Biochemist: What is the target, and how does the starting design sit on it?

Target sequence: MAGTRQILFIQGGGAGAHDEWDDKLFDSLKRELGDGYEVRYPRMPDEDDPSYARWSAAIRREMTALDDGAVVAGHSVGATILINALAERPPEPELRAIVLIAAPFVGAGGWPGDEFELPHDLGARLPQGVPVHVFHGLQDETAPPSHAALYARAIPHAQLHRLPGRDHQLDNDLSEVAKTISPNDLGPRHPGIAKSPQPS

Starting binder sequence: EVQLLESGGGEVQPGGSLRLSCAASGFTFSKYWMHWYRQAPGKQREWVSTIASTGATAYAESVKGRFTISRDNAKNTLYLQMSSLRAEDTAVYYCARMQYVFGSGFVWGQGTLVTVKP

Backbone model:
């Protein structure tokens, strides 16, 4: 439908990420956006052992099915892989926005390099003219809140959203994310806080 | 089954040094990224340092140049060499195994207390 807009939401890693942890983020996003949006939540391969090669290939396949004007969003390691895949080569659809949620920064100043290491010229490699939004909870005990600033430095046009009192799951409440995606199209508000245990 | 046992904590004067160890068991240690975190009284747990499976390292700005993370894959042991210790380094230090931030991939040890006397 011409009025339906698409969001591709990429899960984080670890056993249970898709069905026990990030399904609550997906549900919050669907609820907050309401009618007019289709949120796609594909299952990533081997979620308990993510690899850049397998995940980036899956993400690119999912992107080929998106209409122009779609939003791509990722949580945690899914966000790191998503932004790295977009930097590696341009997406087929014209994206309306890129959203990174609680994303670890792999590179200088953040976590050490591995197959997920971000290029040093990250911002210059991203699709030109596409807004980037970085969300991070200030109470995140897993992915350090300081990594959000590293993304803002690496992507000079990115808008940084630091959320006080929120954990790695943003307390299962993506209302701020939904507002950024669709400031005029938000669905009914949902309190979003549920069973989002910290790793400890 | 997965176990992380920290040791080496204790009391030290400002400017002093300590070496923390974390004995790991129940998994293939060499395949995992390993971390040190710490928690001061009344504060949230904060990241200190990470060593990747490749041996690449990273540090929080507050400890850079003073702390050194290392691993011995043959002994399944993670280390944190701390030097030039300050009062603000007083905390319970935790060893953590992480593959990908979530689920069964992120496991904490029980912690070891480091106290830097004023």
């Amino acid at each position: 439908m011409a009025g339906t807009r698409q969001i591709l939401f990429i899960q984080g890693g670890g056993a249970g990420a898709h069905d026990e942890w990030d399904d609550k983020l997906f549900d919050s996003l669907k609820r907050e956006l309401g009618d007019g949006y289709e949120v796609r939540y594909p299952r990533m391969p081997d979620e308990d052992d993510p690899s850049y090669a397998r995940w980036s290939a899956a993400i690119r396949r999912e992107m080929t099915a998106l209409d122009d004007g779609a939003v791509v969003a990722g949580h945690s390691v899914g966000a790191t892989i998503l932004i790295n895949a977009l930097a590696e080569r341009p997406p087929e659809p014209e994206l309306r926005a890129i959203v990174l949620i609680a994303a670890p920064f792999v590179g200088a100043g953040g976590w050490p390099g591995d197959e997920f290491e971000l290029p040093h010229d990250l911002g210059a490699r991203l699709p030109q003219g596409v807004p980037v939004h970085v969300f991070h909870g200030l109470q995140d005990e897993t992915a350090p809140p300081s990594h959000a600033a590293l993304y803002a430095r690496a992507i000079p046009h990115a808008q940084l959203h630091r959320l006080p009192g929120r954990d790695h799951q943003l307390d299962n409440d993506l209302s701020e994310v939904a507002k950024t995606i669709s400031p005029n199209d938000l669905g009914p508000r949902h309190p979003g806080i549920a069973k989002s245990p910290q790793p400890s | 089954e997965v176990q992380l046992l920290e040791s080496g904590g204790g009391e030290v004067q400002p400017g002093g040094s300590l070496r923390l160890s974390c004995a790991a068991s129940g998994f293939t240690f060499s395949k995992y990224w390993m971390h040190w975190y710490r928690q001061a009284p009344g504060k949230q747990r904060e990241w200190v340092s990470t060593i990747a499976s490749t041996g690449a390292t990273a540090y929080a700005e507050s400890v850079k140049g003073r702390f050194t993370i290392s691993r011995d894959n043959a002994k399944n042991t993670l280390y944190l060499q701390m030097s030039s210790l300050r009062a603000e380094d007083t905390a319970v230090y935790y060893c953590a195994r992480m593959q990908y931030v979530f689920g069964s991939g992120f496991v904490w040890g029980q912690g070891t207390l480091v106290t830097v006397k004023p």

Structural biologist: The target is an alpha/beta hydrolase family protein from Actinomycetes, and the binder is a nanobody, numbered sequentially rather than by an antibody scheme. All structures and outcomes here are computed, and none is confirmed by experiment.

The binder's Trp33, His35, Trp47, Thr50, Ala58 and Met98 gather around a target loop bearing Trp111 and Pro112. Framework residues Tyr37, Gln44 and Arg45 hydrogen-bond to the target's stretch from Leu138 to Thr142. The third binding loop, CDR3, reaches the target's Val77, Phe116 and His168.

Biochemist: What happens with serine in place of the binder's Thr54?

Structural biologist: Predicted affinity is about the same, so the starting sequence remains the working design. In CDR2, threonine only grazes the target's Gly113 and Asp114, and serine grazes just Gly113. The binder's Arg45 and Tyr100 lose some packing, at no evident cost.

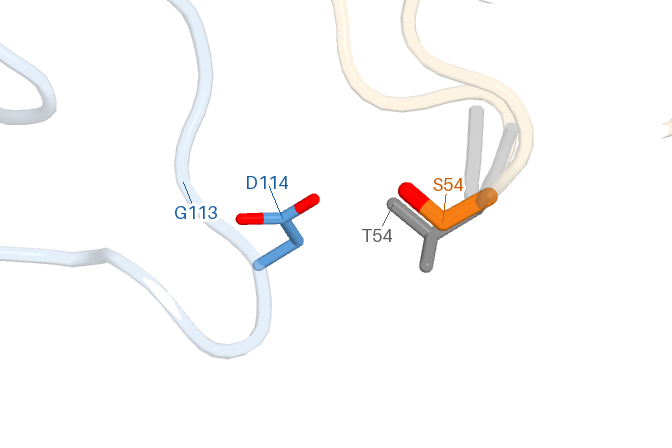
Serine (orange) in place of Thr54 (gray), with the target's Gly113 and Asp114 in blue. Dashes in these pictures mark polar contacts in a single prediction; the description keeps to bonds found in a majority of the models.

Biochemist: And glycine in place of Ala58?

Structural biologist: Predicted affinity increases, and this mutant becomes the working design. Alanine rests against the target's Trp111 and Pro112, whereas glycine only brushes Gly110 and Pro112. Meanwhile the binder's Trp47 gains contact with that Gly110, so removing the methyl group may let the target loop settle against the framework.

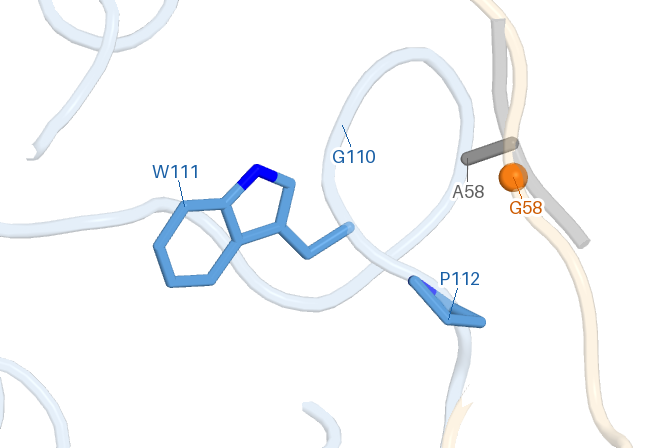
Glycine in place of Ala58, beside the target's Gly110, Trp111 and Pro112.

Biochemist: What about isoleucine in place of Ala56, with leucine in place of Val101?

Structural biologist: The pair gives a predicted loss. Isoleucine turns alanine's light touch on the target's Pro112 and Gly113 into packing, while leucine gives up valine's faint contact with the target's Gly14 and finds no lasting partner. Neither change can be blamed separately.

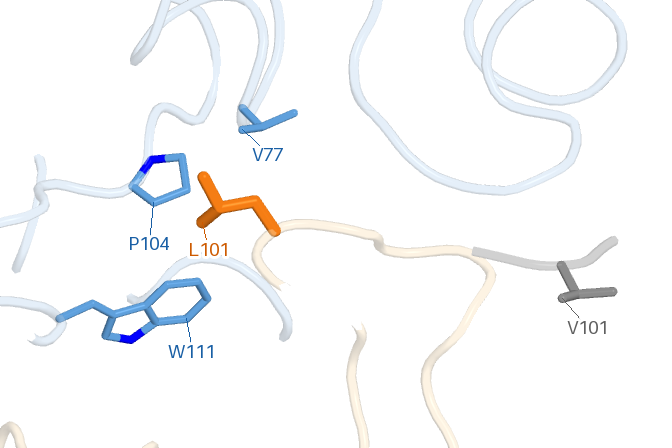
Leucine in place of Val101, with the old binder overlaid on the new pose near the target's Val77, Pro104 and Trp111.

Biochemist: How does tyrosine in place of Gly58 fare?

Structural biologist: Predicted affinity decreases sharply. Glycine lies close to the target's Gly110 and Pro112, but the mutant cannot be placed reliably, so its contacts are unknown. Probably there is no room for a ring here.

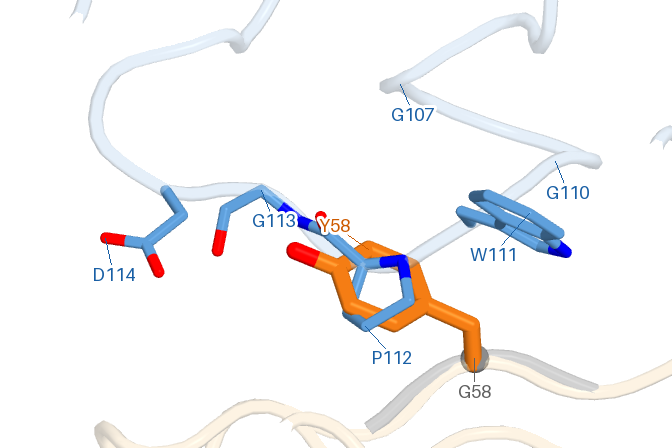
Tyrosine in place of Gly58, laid onto the earlier pose beside the target's Gly110, Trp111 and Pro112.

Biochemist: And tryptophan in place of Thr50?

Structural biologist: That brings a large predicted loss. The compact threonine sits against the target's Pro112, and with tryptophan no trustworthy pose emerges. I would infer that the bulky indole crowds the loop.

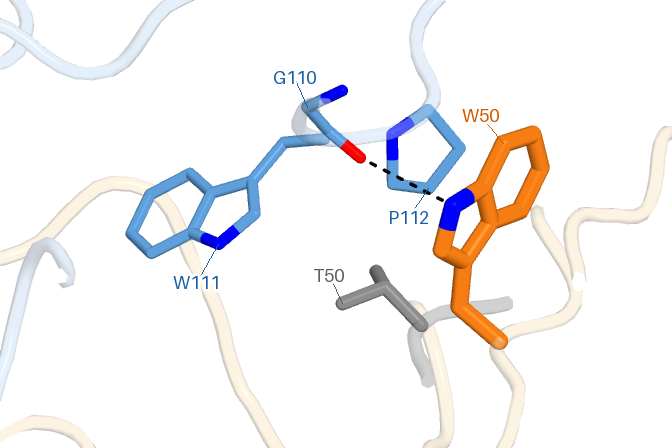
Tryptophan in place of Thr50, with the target's Gly110, Trp111 and Pro112.

Biochemist: Suppose isoleucine in place of Ala56 comes with tyrosine in place of Gly103?

Structural biologist: Predicted affinity decreases, and neither change is kept. Isoleucine packs against the target's Pro112 and tyrosine against its Trp21, both only skimmed by the old residues. The binder's Phe102 shifts from that Trp21 to the target's Asp48 and Pro50. The added contacts do not explain the loss.

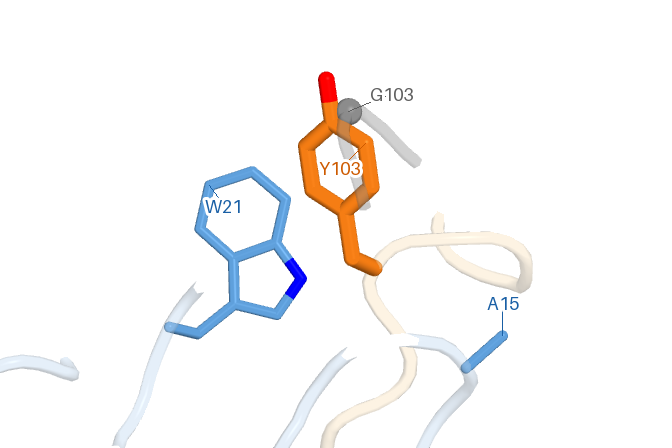
Tyrosine in place of Gly103, with the old binder overlaid on the new pose near the target's Ala15 and Trp21.

Biochemist: What of serine in place of Thr54, together with leucine in place of Ser104?

Structural biologist: This is a predicted gain, and both changes enter the working design. Position 54 has no stable target contact before or after. Ser104 has none either, but leucine lies against the target's helical Ala17 and Trp21 and makes a backbone-to-backbone hydrogen bond with its Gly13. The binder's Tyr100 and Phe102 also find new packing, though Phe102 leaves the target's Trp21. Since Ser54 alone is neutral in the starting design, leucine covering a hydrophobic patch is the likelier cause.

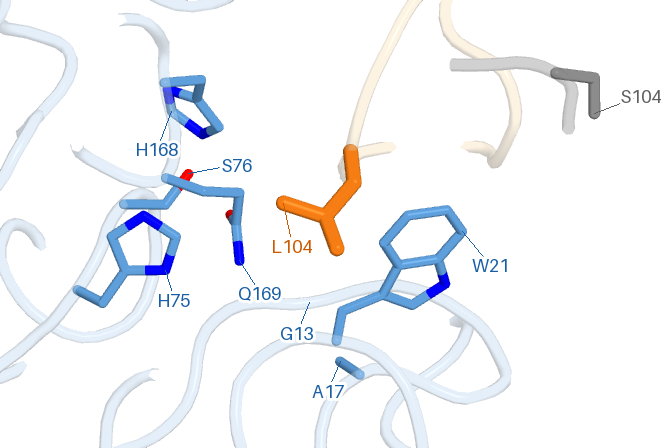
Leucine in place of Ser104, with the old binder overlaid on the new pose near the target's Gly13, Ala17 and Trp21.

Biochemist: And histidine in place of Phe106?

Structural biologist: Predicted affinity increases, so histidine is carried forward. Phenylalanine leans on the target's Glu141 and Thr142. Histidine still packs against Thr142 and hydrogen-bonds to the backbone of both. The binder's Tyr37 and Arg45 gain contacts with that Glu141, while its Tyr100 and Phe102 lose some packing. A polar ring seems to suit these exposed backbone groups.

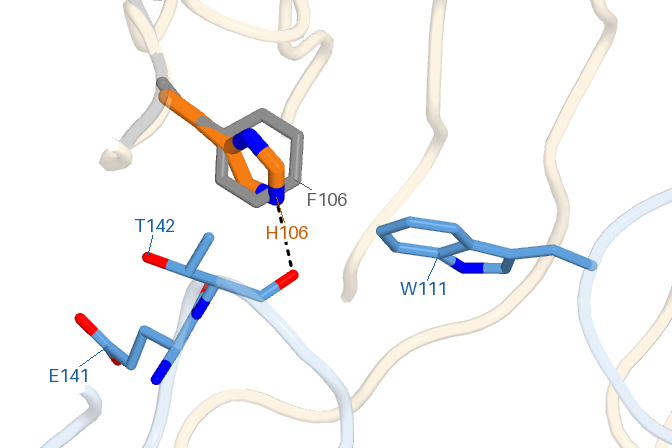
Histidine in place of Phe106, with the target's Trp111, Glu141 and Thr142.

Biochemist: What does serine in place of Gly58 do?

Structural biologist: It causes a large predicted loss. Where glycine hardly meets the loop, serine hydrogen-bonds to the backbone of the target's Gly110 and presses on Trp111 and Pro112. However, the binder's Thr50 loses its hydrogen bond to the target's Trp111, and Arg45 its packing against the target's Glu141. Even a small side chain may unseat the loop.

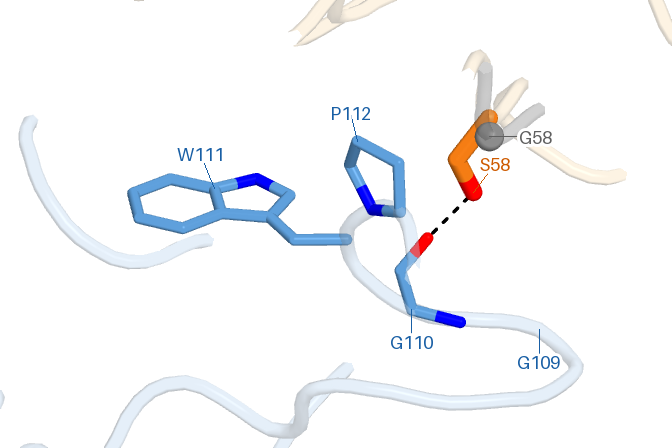
Serine in place of Gly58, beside the target's Gly109 through Pro112.

Biochemist: What if serine in place of Gly58 is paired with valine in place of Gly103?

Structural biologist: Predicted affinity again decreases steeply. Serine makes the same contacts, Thr50 again loses its hydrogen bond, and the binder's Trp47 leaves the target's Gly110. Valine trades glycine's glancing contact with the target's Trp21 for equally faint ones with Gly13 and His168. Neither that nor a new hydrogen bond from the binder's Gln44 rescues the mutant.

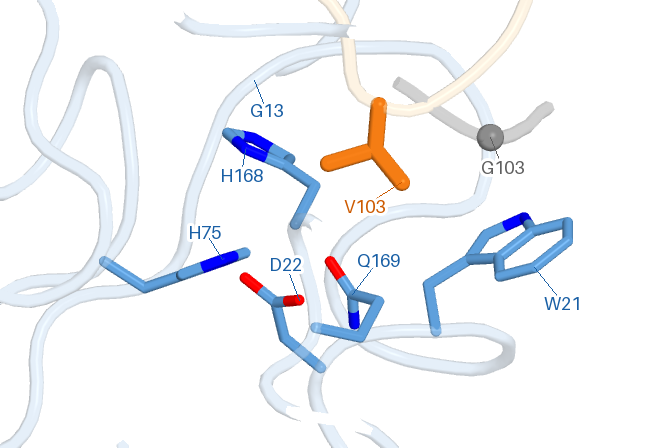
Valine in place of Gly103, near the target's Gly13, Trp21 and His168.

Biochemist: And threonine in place of Ser54, with alanine in place of Gly58?

Structural biologist: Restoring these starting residues gives a large predicted loss. Either residue at 54 just grazes the target's Asp114. Alanine regains its packing on the target's Trp111 and Pro112, but the binder's Trp47 loses the target's Gly110. Given the earlier single changes, position 58 is the probable cause.

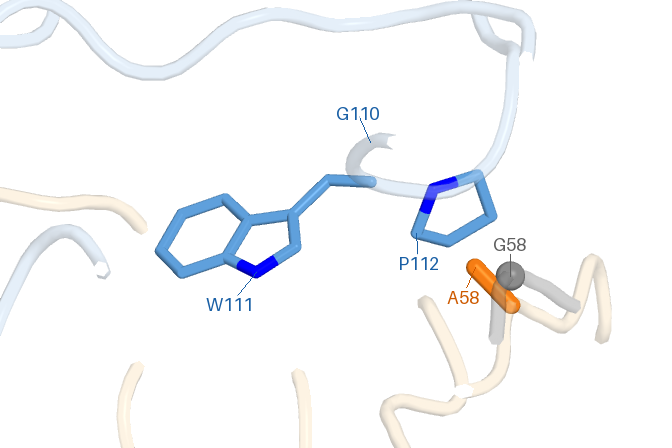
Alanine in place of Gly58, with the target's Gly110, Trp111 and Pro112.

Biochemist: How about arginine in place of Phe102?

Structural biologist: Predicted affinity decreases greatly. In the working design, phenylalanine only brushes the target's Trp21. Arginine finds no consistent partner, and the binder's Arg45 loses packing against the target's Glu141. A charge may be unwelcome here, but such sparse contacts hardly explain the size of the loss.

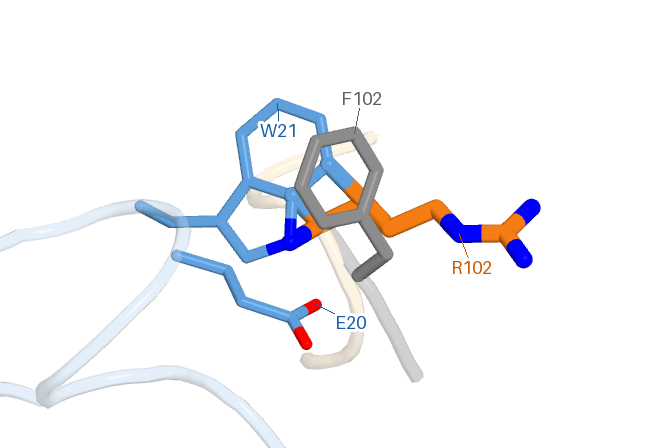
Arginine in place of Phe102, with the old binder overlaid on the new pose near the target's Glu20 and Trp21.

Biochemist: What does leucine in place of Val101 do by itself?

Structural biologist: Predicted affinity is essentially unchanged, and valine stays. It skims the target's Ala15, whereas leucine packs against Trp111 and Phe116 to no apparent benefit. This casts suspicion on Ile56 in the earlier pairing, although the working design has changed since.

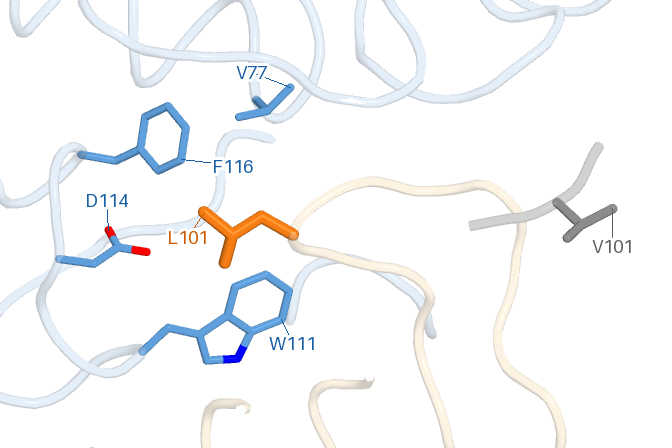
Leucine in place of Val101, with the old binder overlaid on the new pose near the target's Trp111 and Phe116.

Biochemist: And isoleucine in place of Thr50?

Structural biologist: The result is a predicted loss. Threonine hydrogen-bonds to the target's Trp111 and rests on Pro112. Isoleucine touches both, and the binder's Ala56 also gains packing there, but the hydrogen bond is gone. The site appears to prefer a small polar residue.

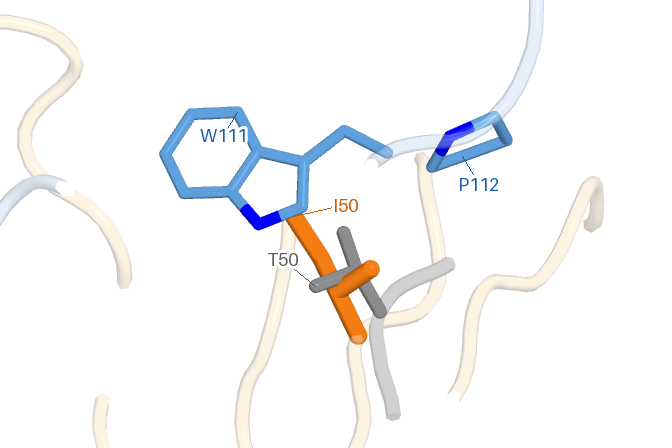
Isoleucine in place of Thr50, beside the target's Trp111 and Pro112.

Biochemist: What happens with tyrosine in place of Phe102?

Structural biologist: Predicted affinity decreases. The ring exchanges a light touch on the target's Trp21 for packing against His168 and Gln169. Its new hydroxyl gains no hydrogen bond to the target, which might make it costly to bury.

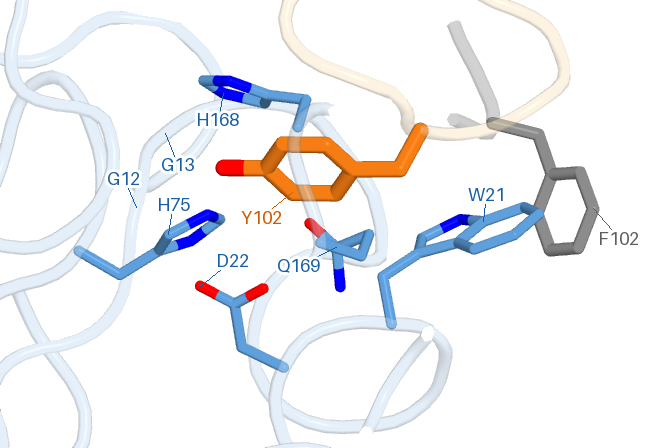
Tyrosine in place of Phe102, with the old binder overlaid on the new pose near the target's Trp21, His168 and Gln169.

Biochemist: And threonine in place of Phe102?

Structural biologist: That is also a predicted loss. Instead of grazing the target's Trp21, threonine lies against Gly13 and Gly14, with a backbone-to-backbone hydrogen bond to Gly13. The binder's Met98 also reaches the target's Thr142. These contacts leave the loss unexplained, though arginine, tyrosine and threonine are all more polar than phenylalanine.

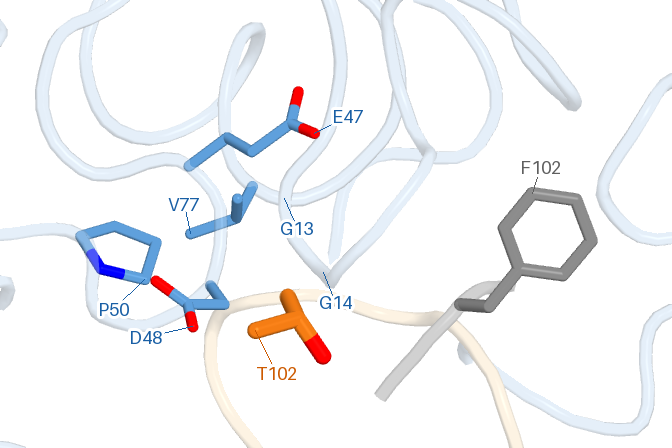
Threonine in place of Phe102, with the old binder overlaid on the new pose near the target's Gly13 and Gly14.

Biochemist: What about phenylalanine in place of Met98?

Structural biologist: Predicted affinity decreases, leaving the working design as it is. Both residues pack against the target's Trp111, and phenylalanine also reaches Thr142. The binder's Thr50 loses its hydrogen bond to that Trp111, so the rigid ring may disturb the local fit.

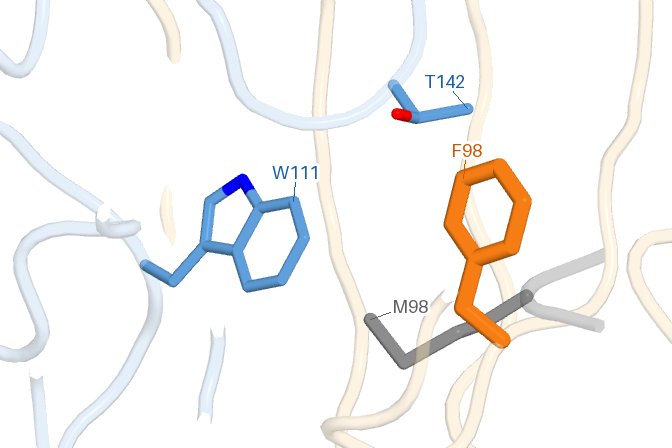
Phenylalanine in place of Met98, with the target's Trp111 and Thr142.

Biochemist: And phenylalanine in place of Met98, together with serine in place of Tyr100?

Structural biologist: Together they give a predicted gain, and both are kept. Phenylalanine packs against the target's Trp111 as methionine does. Tyrosine only skirts the target's Gly14, Ala15 and Asp48, whereas serine hydrogen-bonds to Asp48, and the binder's Phe102 gains packing on the target's Pro50. Since Phe98 alone is unfavorable, serine makes the difference here, perhaps by placing a hydroxyl at a suitable distance from the aspartate. Whether it needs Phe98 is untested.

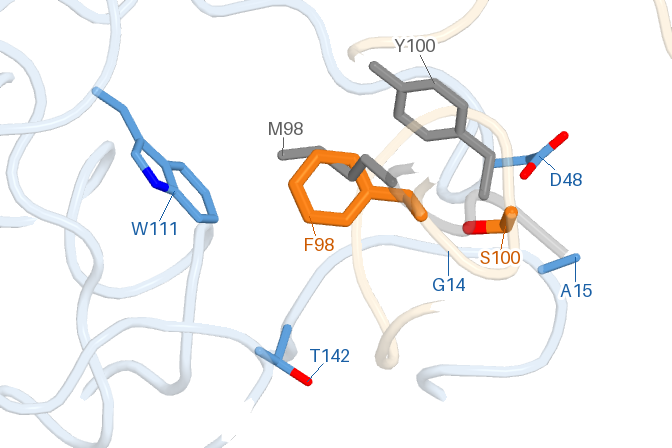
Serine in place of Tyr100 and phenylalanine in place of Met98, with the target's Asp48, Trp111 and Thr142.

Biochemist: Which design comes out best overall?

Structural biologist: That last mutant, whose predicted affinity is far above the starting design's and whose interface is modelled with confidence. It carries Ser54, Gly58, Phe98, Ser100, Leu104 and His106.

Final binder sequence: EVQLLESGGGEVQPGGSLRLSCAASGFTFSKYWMHWYRQAPGKQREWVSTIASSGATGYAESVKGRFTISRDNAKNTLYLQMSSLRAEDTAVYYCARFQSVFGLGHVWGQGTLVTVKP

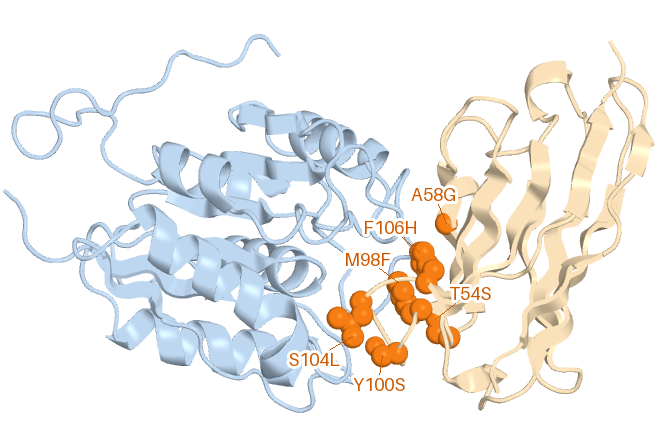
The final complex, with the target pale blue, the binder pale orange and side chains that differ from the start as orange spheres.

Biochemist: So what does this target want from a binder?

Structural biologist: The predictions favor a close, largely aromatic cradle for the target's Trp111 and Pro112, built from the binder's Trp33, His35, Trp47 and residue 98. Beside it they favor threonine's small hydrogen-bonding side chain at 50 and no side chain at 58. Along the target's Leu138 to Thr142, they favor polar partners: the binder's Tyr37, Gln44 and His106 bond to the backbone, and its Arg45 forms a salt bridge with the target's Glu141. In CDR3, they favor serine at 100 facing the target's Asp48, phenylalanine at 102, and probably a hydrophobic residue such as leucine at 104 against the target's Ala17 and Trp21.

They argue against anything larger than glycine at 58, bigger hydrophobic residues at 50, more polar replacements at 102, and Phe98 while Tyr100 remains. Extra contacts alone are a poor guide, because several mutants touch more of the target yet lose predicted affinity, often as a neighbor's hydrogen bond or packing gives way.